The binder covered a β-sheet face of a YdhG-like domain-containing protein, along with the neighboring loops and helical residues. This surface offered a patch of valines and aromatic rings bordered by charged side chains, many of them basic.

Target sequence: MELAGIQSGLQAILKAHVPPLRIRMHDASVMEFCGAKAALKGEGSAGGYYFASIVPKSKEVRLYFFPMDTHGQEFQRISASLRNCLKGKSCFRFKKWDAKLEKDIKAMVGKGVKLYQKANLI

Starting minibinder, 93 residues: MPKWLKKIEKLFSRKVLKAMSEEEAEKVFDDIRKAVKAAKNEKEQEKAALKIAKKAVKKTEKEIAEGKVDEEEFDAMPIFYHNLNELAKELQQ

Co-folded model of the target and the binder:
């Protein structure tokens, strides 16, 4: 199934940033990524700042990418093909996958990590 | 994180969150933010926020029972936890 390939591709992209991210939860319905260090007062390491989630659905794979919401001004120049996948503030929905899209996602995710590190969120 | 915000988190089971639209989750938090801003103290913040949250949970449970859930589209879980983090951060300032 091509959807499984999309899911695996997204997972590989996010896992390349562990650390400074960590996987907070992984089951059949979601893989959640947050910061490895505590960013919220009183929460300890379990309270790592939420970064992204990969959510497989029956007809698409979703990437919830929260830097798009918190730092949206920094992502105004993402490619048209990637922006066309965006629904709402932070949810990218993928039904197909190619090398160009993968490259664009890698760049976007890397930028998000750097922005969150600069903000001391991760 | 305030103790009442943890109470809000516990009200929303995984089943409820997967049956909520992203838009409804955003509205819940928008409403909570407005009520918290208007409240005069933490006790009133908690009271107002819990009322909003309980109403949303009850509405979603009714929609599940009536078969009105769009299983392909609905999944508020990532949006809910994102907003929970953002609200917790706002309350610490």
């Amino acid at each position: 199934m091509e959807l499984a390939g999309i899911q695996s591709g997204l997972q590989a992209i996010l896992k390349a940033h562990v650390p400074p991210l960590r996987i907070r939860m992984h089951d059949a319905s979601v893989m959640e990524f947050c910061g490895a260090k505590a960013a919220l007062k009183g929460e300890g390491s379990a309270g790592g700042y939420y970064f992204a989630s990969i959510v497989p659905k029956s007809k698409e794979v979703r990437l919830y990418f929260f830097p798009m919401d918190t730092h949206g001004q920094e992502f105004q120049r993402i490619s048209a093909s990637l922006r066309n996948c965006l629904k709402g503030k932070s949810c990218f929905r993928f039904k197909k996958w190619d090398a160009k899209l993968e490259k664009d996602i890698k760049a976007m995710v890397g930028k998000g990590v750097k922005l969150y590190q600069k903000a001391n969120l991760i | 994180m305030p103790k009442w915000l943890k109470k809000i988190e516990k009200l929303f089971s995984r089943k409820v969150l997967k049956a909520m639209s992203e838009e409804e989750a955003e509205k819940v938090f928008d409403d909570i933010r407005k009520a918290v801003k208007a409240a005069k103290n933490e006790k009133e913040q908690e009271k107002a926020a819990l009322k909003i949250a309980k109403k949303a949970v009850k509405k979603t449970e009714k929609e599940i029972a009536e078969g009105k859930v769009d299983e392909e589209e609905f999944d508020a879980m990532p949006i809910f936890y994102h907003n929970l983090n953002e609200l917790a951060k706002e309350l610490q300032q």

All structures and effects here came from computation, and none were measured in an experiment. Each step was compared with the parent, meaning the best design up to that point, and substitutions always refer to the binder.

### Step 1: E73L

Loop residue E73 formed salt bridges with target R62 and R93, plus a backbone hydrogen bond to R62. With leucine, the design ranked far lower. L73 only grazed R62, suggesting that this pair of arginines needed an acidic partner.

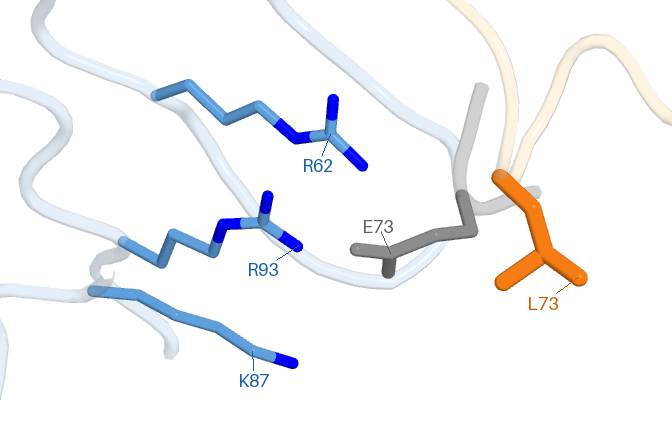
E73L is shown with the old side chain in gray, the new one in orange, and target R62, K87 and R93 in blue. Only one of the repeated predictions is pictured each time, with dashes for its possible hydrogen bonds; the discussion ignores those that don't recur across predictions.

### Step 2: E22P, E72Q, E86N, K89F

E22 paired with target R62 and R93 and hydrogen-bonded to Y64. E72 bonded to target S58 and R62, E86 to Y49, and binder K89 brushed L40, Y49 and L121. The modelled interface deteriorated. F89 settled against that hydrophobic patch and N86 kept its bond, but P22 and Q72 lost their polar interactions, which may have outweighed the added packing.

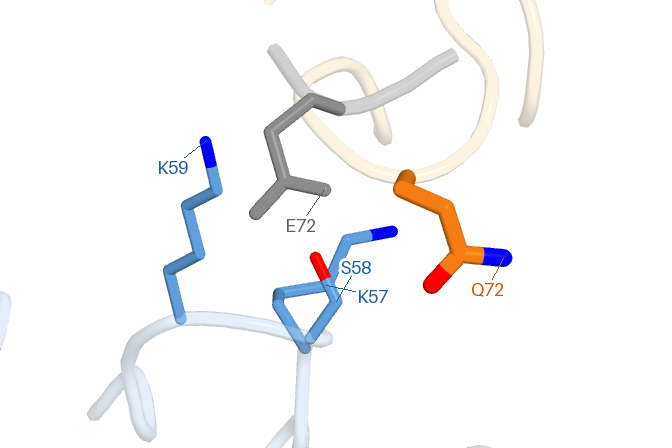
E72Q is shown beside target K57, S58 and K59.

### Step 3: D75I

Loop residue D75 lay against target K57 and formed a salt bridge with it. By the model, the isoleucine variant was far less likely to bind, and it could not be placed reliably. Perhaps the β-branched side chain gave up the charge pair without fitting the nearby surface.

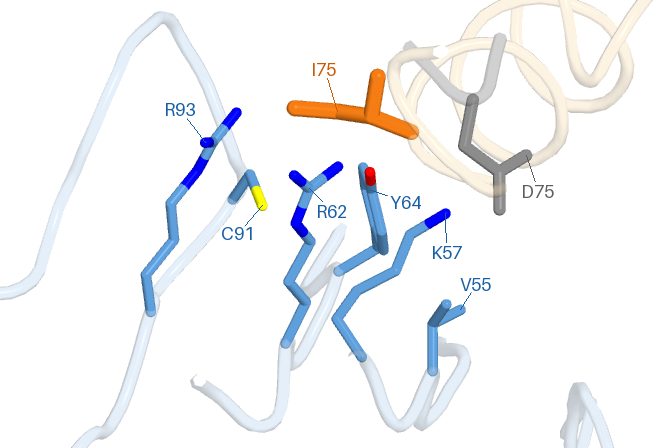
D75I is overlaid on the parent's pose near target V55, K57, R62 and Y64.

### Step 4: D75F

The same aspartate, still paired with target K57, became phenylalanine. This design ranked far higher and became the parent. F75 rested on target S29, V30 and V55, and covering the two strand valines with a flat ring probably more than repaid the lost salt bridge. Elsewhere, binder M1 and K6 gained hydrogen bonds to the backbone of target K41 and G42, while R14 released target D27 and S29, and E22 released R93.

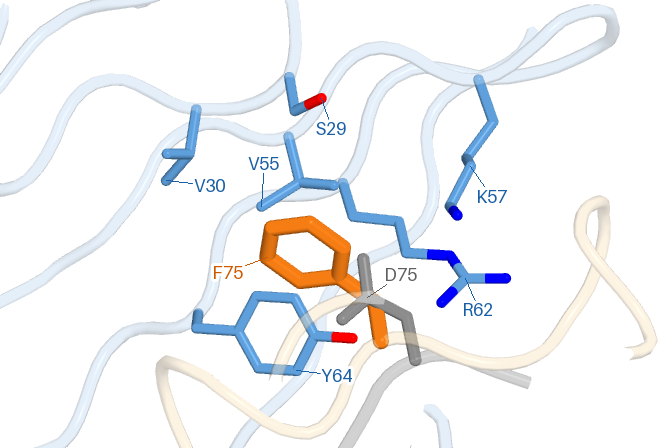
D75F is shown with target S29, V30, V55 and K57.

### Step 5: P78A

P78, early in helix 5, nestled among target Y50, S53, Y64 and F66. Alanine ranked far lower, with no dependable binding pose. The compact proline ring likely filled this aromatic hollow better than a methyl group could, and may also have stiffened the start of the helix.

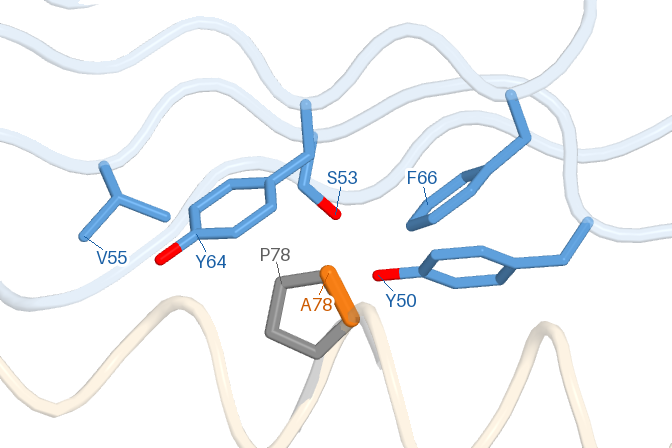
P78A is overlaid on the parent's pose among target Y50, S53, Y64 and F66.

### Step 6: K89L

Binder K89, late in helix 5, now leaned on target L40 and Y49. Leucine left the ranking essentially unchanged, so the parent stayed. L89 touched the same residues, suggesting that the hydrocarbon part of lysine had been doing a similar job.

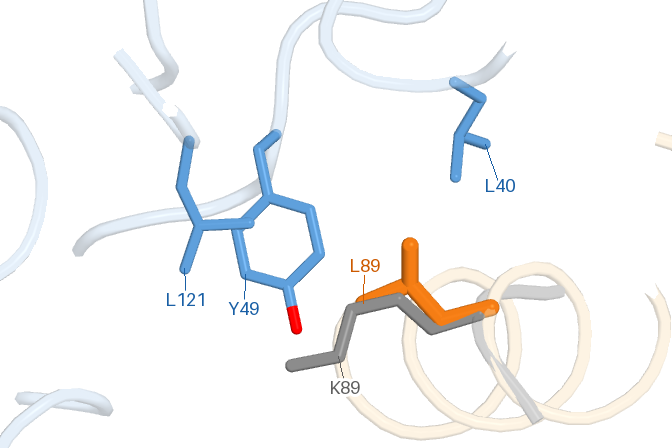
K89L is shown against target L40, Y49 and L121.

### Step 7: E22F, E73F, P78Y, Y81L

Both glutamates paired with target R62, P78 occupied the aromatic hollow, and Y81 lay against target R24 and Y50. The modelled interface deteriorated sharply, leaving no trustworthy pose. Lost charge pairing and crowding at position 78 were plausible causes, though their effects could not be separated.

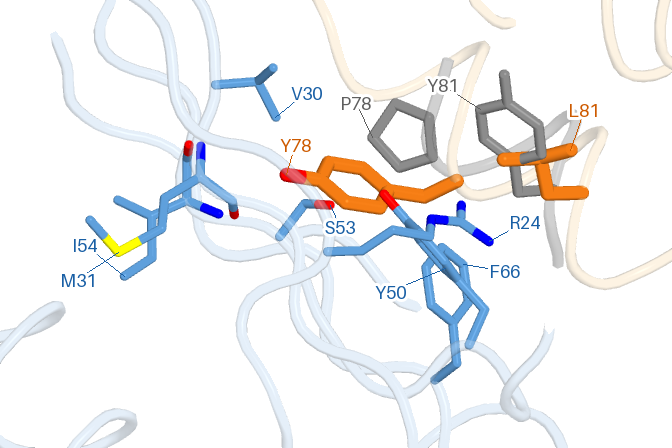
P78Y and Y81L are overlaid on the parent's pose near target R24, Y50, S53 and F66.

### Step 8: E73H, F74I, I79F, E86D

E73 bridged target R62 and R93, and the F74 backbone bonded to K57. In helix 5, I79 touched target Y64 and F66, and E86 bonded to Y49. The variant ranked far lower, and its placement was uncertain. Removing the E73 charge may have hurt as in step 1, but the other substitutions could also have contributed.

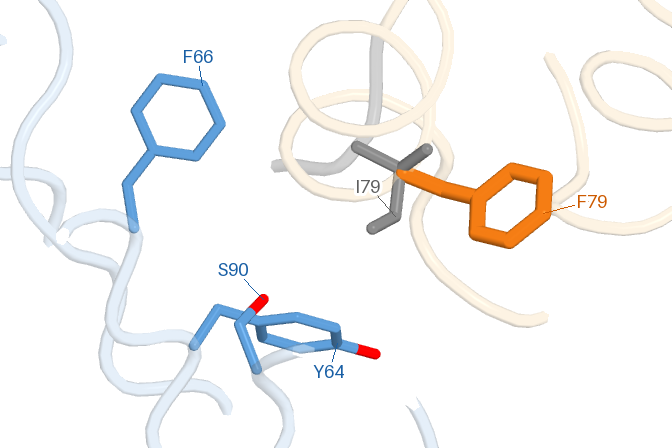
I79F is shown near target Y64, F66 and S90.

### Step 9: E22A, A25V, E72D, F75D

E22 engaged target R62 and Y64, E72 bonded to S58 and R62, and F75 covered the valine patch, while A25 had no lasting contact. The model rated this combination far less likely to bind. Neither A22 nor V25 held onto the target, D72 kept only the S58 bond, and D75 made glancing contacts. Losing the ring and the E22 carboxylate together was the likely cost.

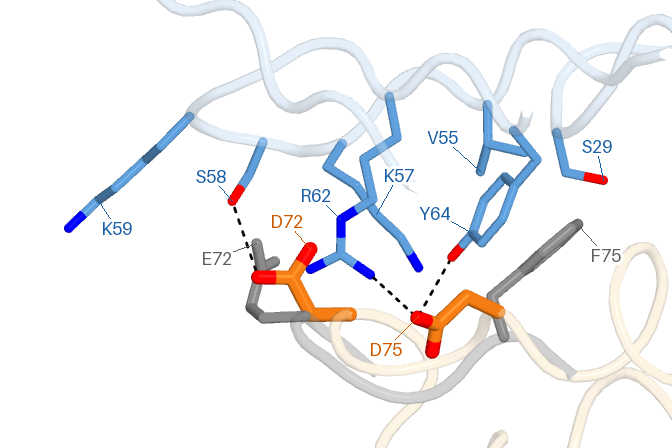
F75D and E72D are shown with target V55, K57, S58 and R62.

### Step 10: K18N, E71W, H82W, E86Y

K18 contacted target D27 and S29, and the E71 backbone bonded to K57. H82 touched target F66 and bonded to D69, while E86 bonded to Y49. The design ranked lower. W82 kept the histidine's contacts and added target Y49, Y50 and T70, but the other three positions largely disengaged, which could have masked any benefit.

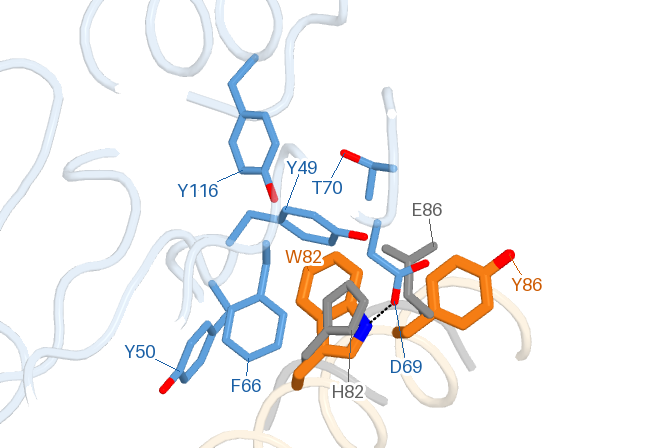
H82W and E86Y are shown with target Y49, Y50, F66, D69 and T70.

### Step 11: F75W

F75, seated on target S29, V30 and V55, was enlarged to tryptophan. The modelled interface deteriorated greatly. W75 reached the same residues plus target Y64, so its contacts alone did not explain the drop. The bulkier ring may have shifted the binder, as K6 and R14 lost their links to target G42 and E32.

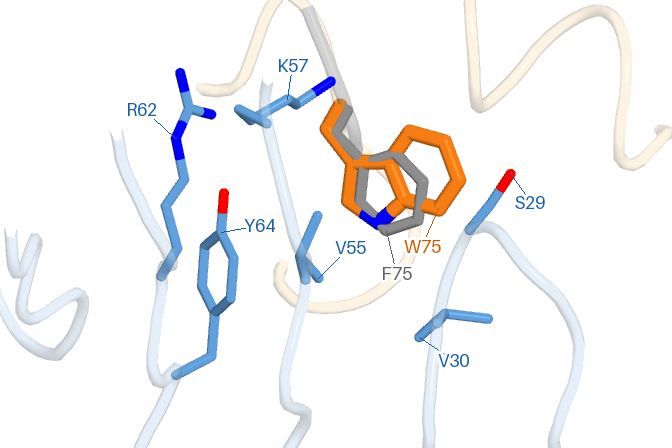
F75W is shown with target S29, V30, V55 and Y64.

### Step 12: K89E

This substitution reversed the charge of the binder lysine lying on target L40 and Y49. It ranked lower. E89 only skimmed the patch, probably because a carboxylate offered less nonpolar surface than either lysine or leucine.

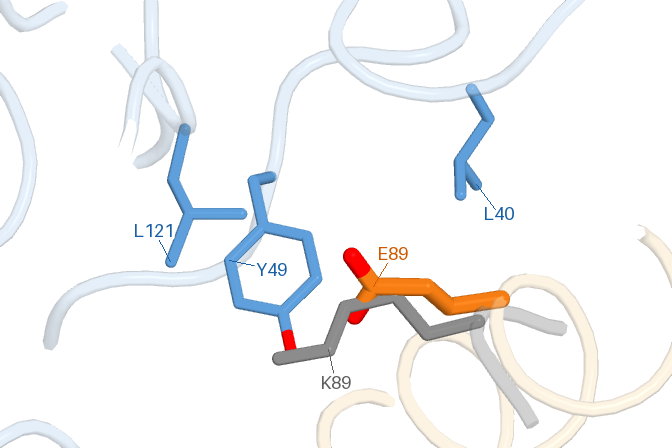
K89E is shown beside target L40, Y49 and L121.

### Step 13: M1L, E22Q, F75M, Q92K

M1 shared a backbone hydrogen bond with target K41, and Q92 brushed L40 and K41. E22 held target R62 and Y64, and F75 covered the valines. Binding became far less likely by the model, which found no convincing arrangement. As in step 9, the acid at 22 and the ring at 75 disappeared together, a plausible but unproven cause.

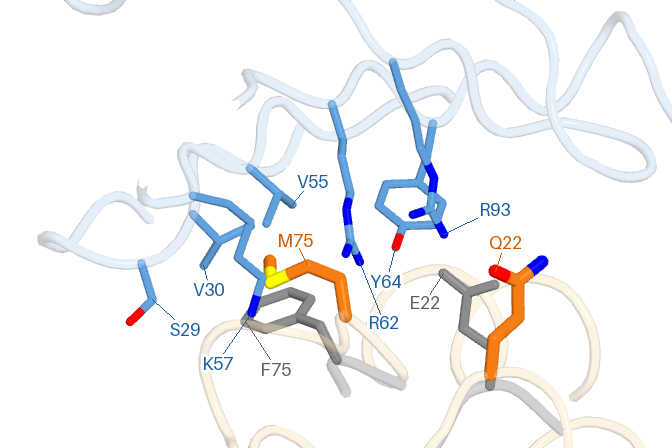
F75M and E22Q are overlaid on the parent's pose near target V30, V55, R62 and Y64.

### Step 14: K18M

K18, in helix 2, formed a salt bridge with target D27 and rested against S29. Methionine ranked far lower. M18 preserved the S29 contact without the charge pair, and binder E22 lost its hold on target Y64. The lysine's charge may therefore have helped position this parent.

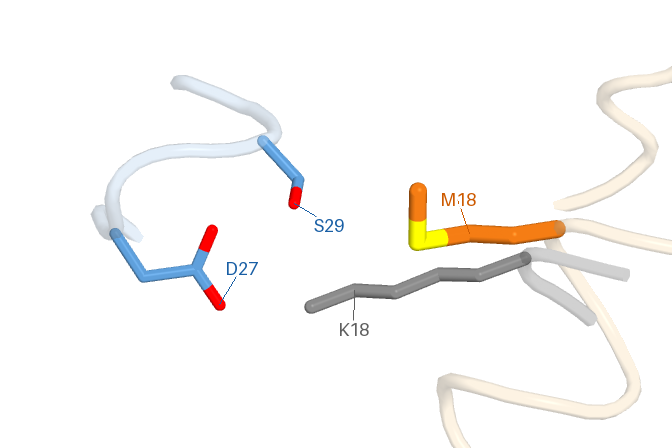
K18M is shown next to target D27 and S29.

### Step 15: Y81K

The Y81 ring in helix 5 lay against target R24 and Y50. With lysine there, the modelled interface deteriorated severely. K81 lost that packing and brought a positive charge near R24, so repulsion probably added to the cost.

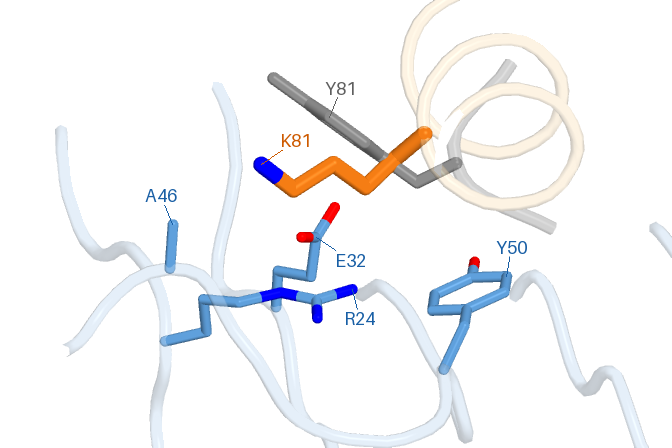
Y81K is shown with target R24, E32 and Y50.

### Step 16: R14K

R14, in helix 2, touched target M25 and paired with E32, close to the like-charged R24. The lysine variant ranked lower. K14 retained only the M25 contact, suggesting that arginine's reach and broad guanidinium group mattered beyond its charge.

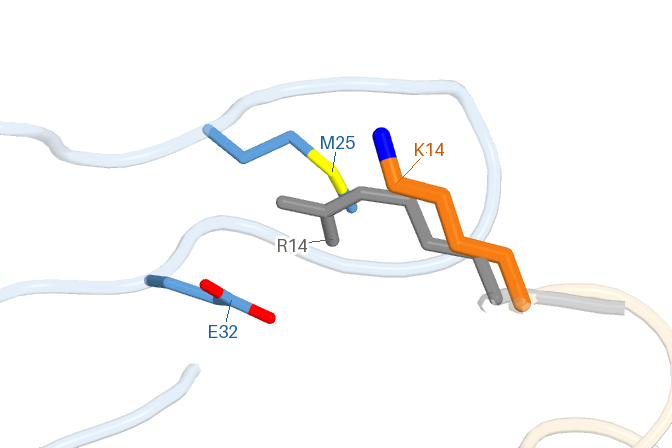
R14K is shown beside target M25 and E32.

### Step 17: M1G, M77R, E86M, K89L

M1 bonded to the backbone of target K41, and M77 grazed V30 and E32. E86 bonded to target Y49, and binder K89 leaned on L40 and Y49. The modelled interface improved, and all four substitutions were carried forward. R77 lay along target M25 and formed a salt bridge with E32, despite nearby R24. M86 packed against target Y49, whereas G1 and L89 made only light contact. R77 and M86 seemed the likeliest contributors, since K89L alone had been neutral, but neither was tested separately.

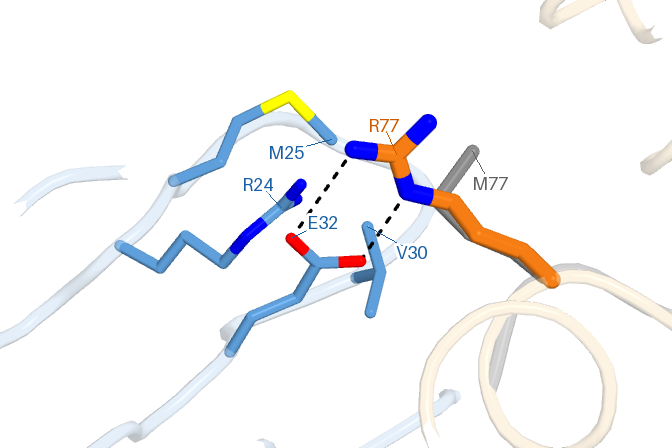
M77R is shown with target R24, M25, V30 and E32.

### Step 18: F75D, Y81K, N85Q, L89K

F75 covered the valines, and Y81 met target R24 and Y50. N85 touched target A39 and Y49 and bonded to the Y50 backbone, while L89 brushed Y49 and L121. This variant ranked lower than the new parent. D75 paired with target K57, K81 paired with E32 while sitting near R24, Q85 added a bond to the G48 backbone, and binder K89 rested on Y49. The added polar contacts apparently could not replace two aromatic rings.

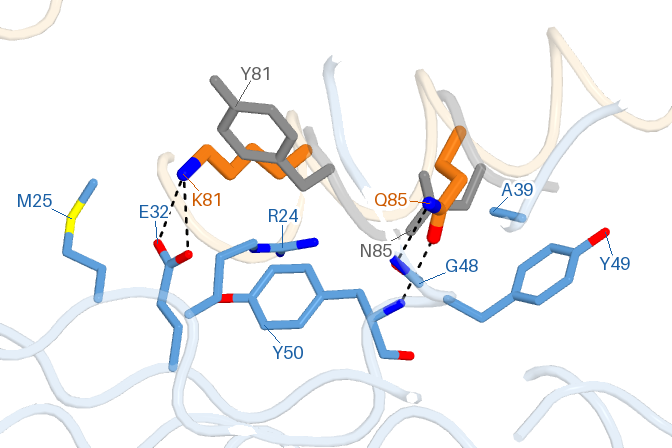
N85Q and Y81K are shown with target R24, E32, G48, Y49 and Y50.

### The final design and what the target favored

The best design came from step 17 and ranked far higher than the start, carrying M1G, D75F, M77R, E86M and K89L.

Final sequence: GPKWLKKIEKLFSRKVLKAMSEEEAEKVFDDIRKAVKAAKNEKEQEKAALKIAKKAVKKTEKEIAEGKVDEEEFFARPIFYHNLNMLALELQQ

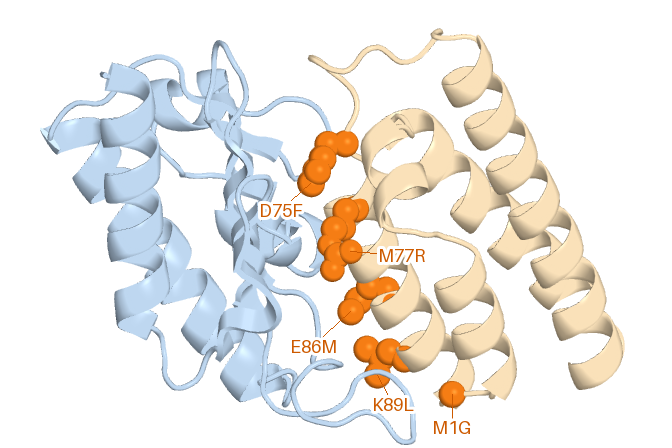
The final complex is shown with the target in pale blue, the binder in pale orange, and side chains that differ from the start as orange spheres.

The predictions favored a closely fitted nonpolar center, with binder F75 on target V30 and V55, P78 among target Y50, Y64 and F66, and Y81 against target R24 and Y50. Shape seemed to matter as much as hydrophobicity, since neither isoleucine nor tryptophan could stand in for phenylalanine at 75.

Around that center, the model preferred complementary charges. Binder E73, and probably E22, supplied acids for target R62 and R93. Basic residues at binder positions 14, 18 and probably 77 suited the region around target D27 and E32, although K18 was no longer a steady contact in the final complex. Further along helix 5, H82 and N85 provided hydrogen bonds, M86 covered target Y49, and position 89 accepted lysine or leucine. The predictions argued against removing the charge pairs, shrinking P78, putting lysine at 81 beside target R24, or placing an acid at binder position 89.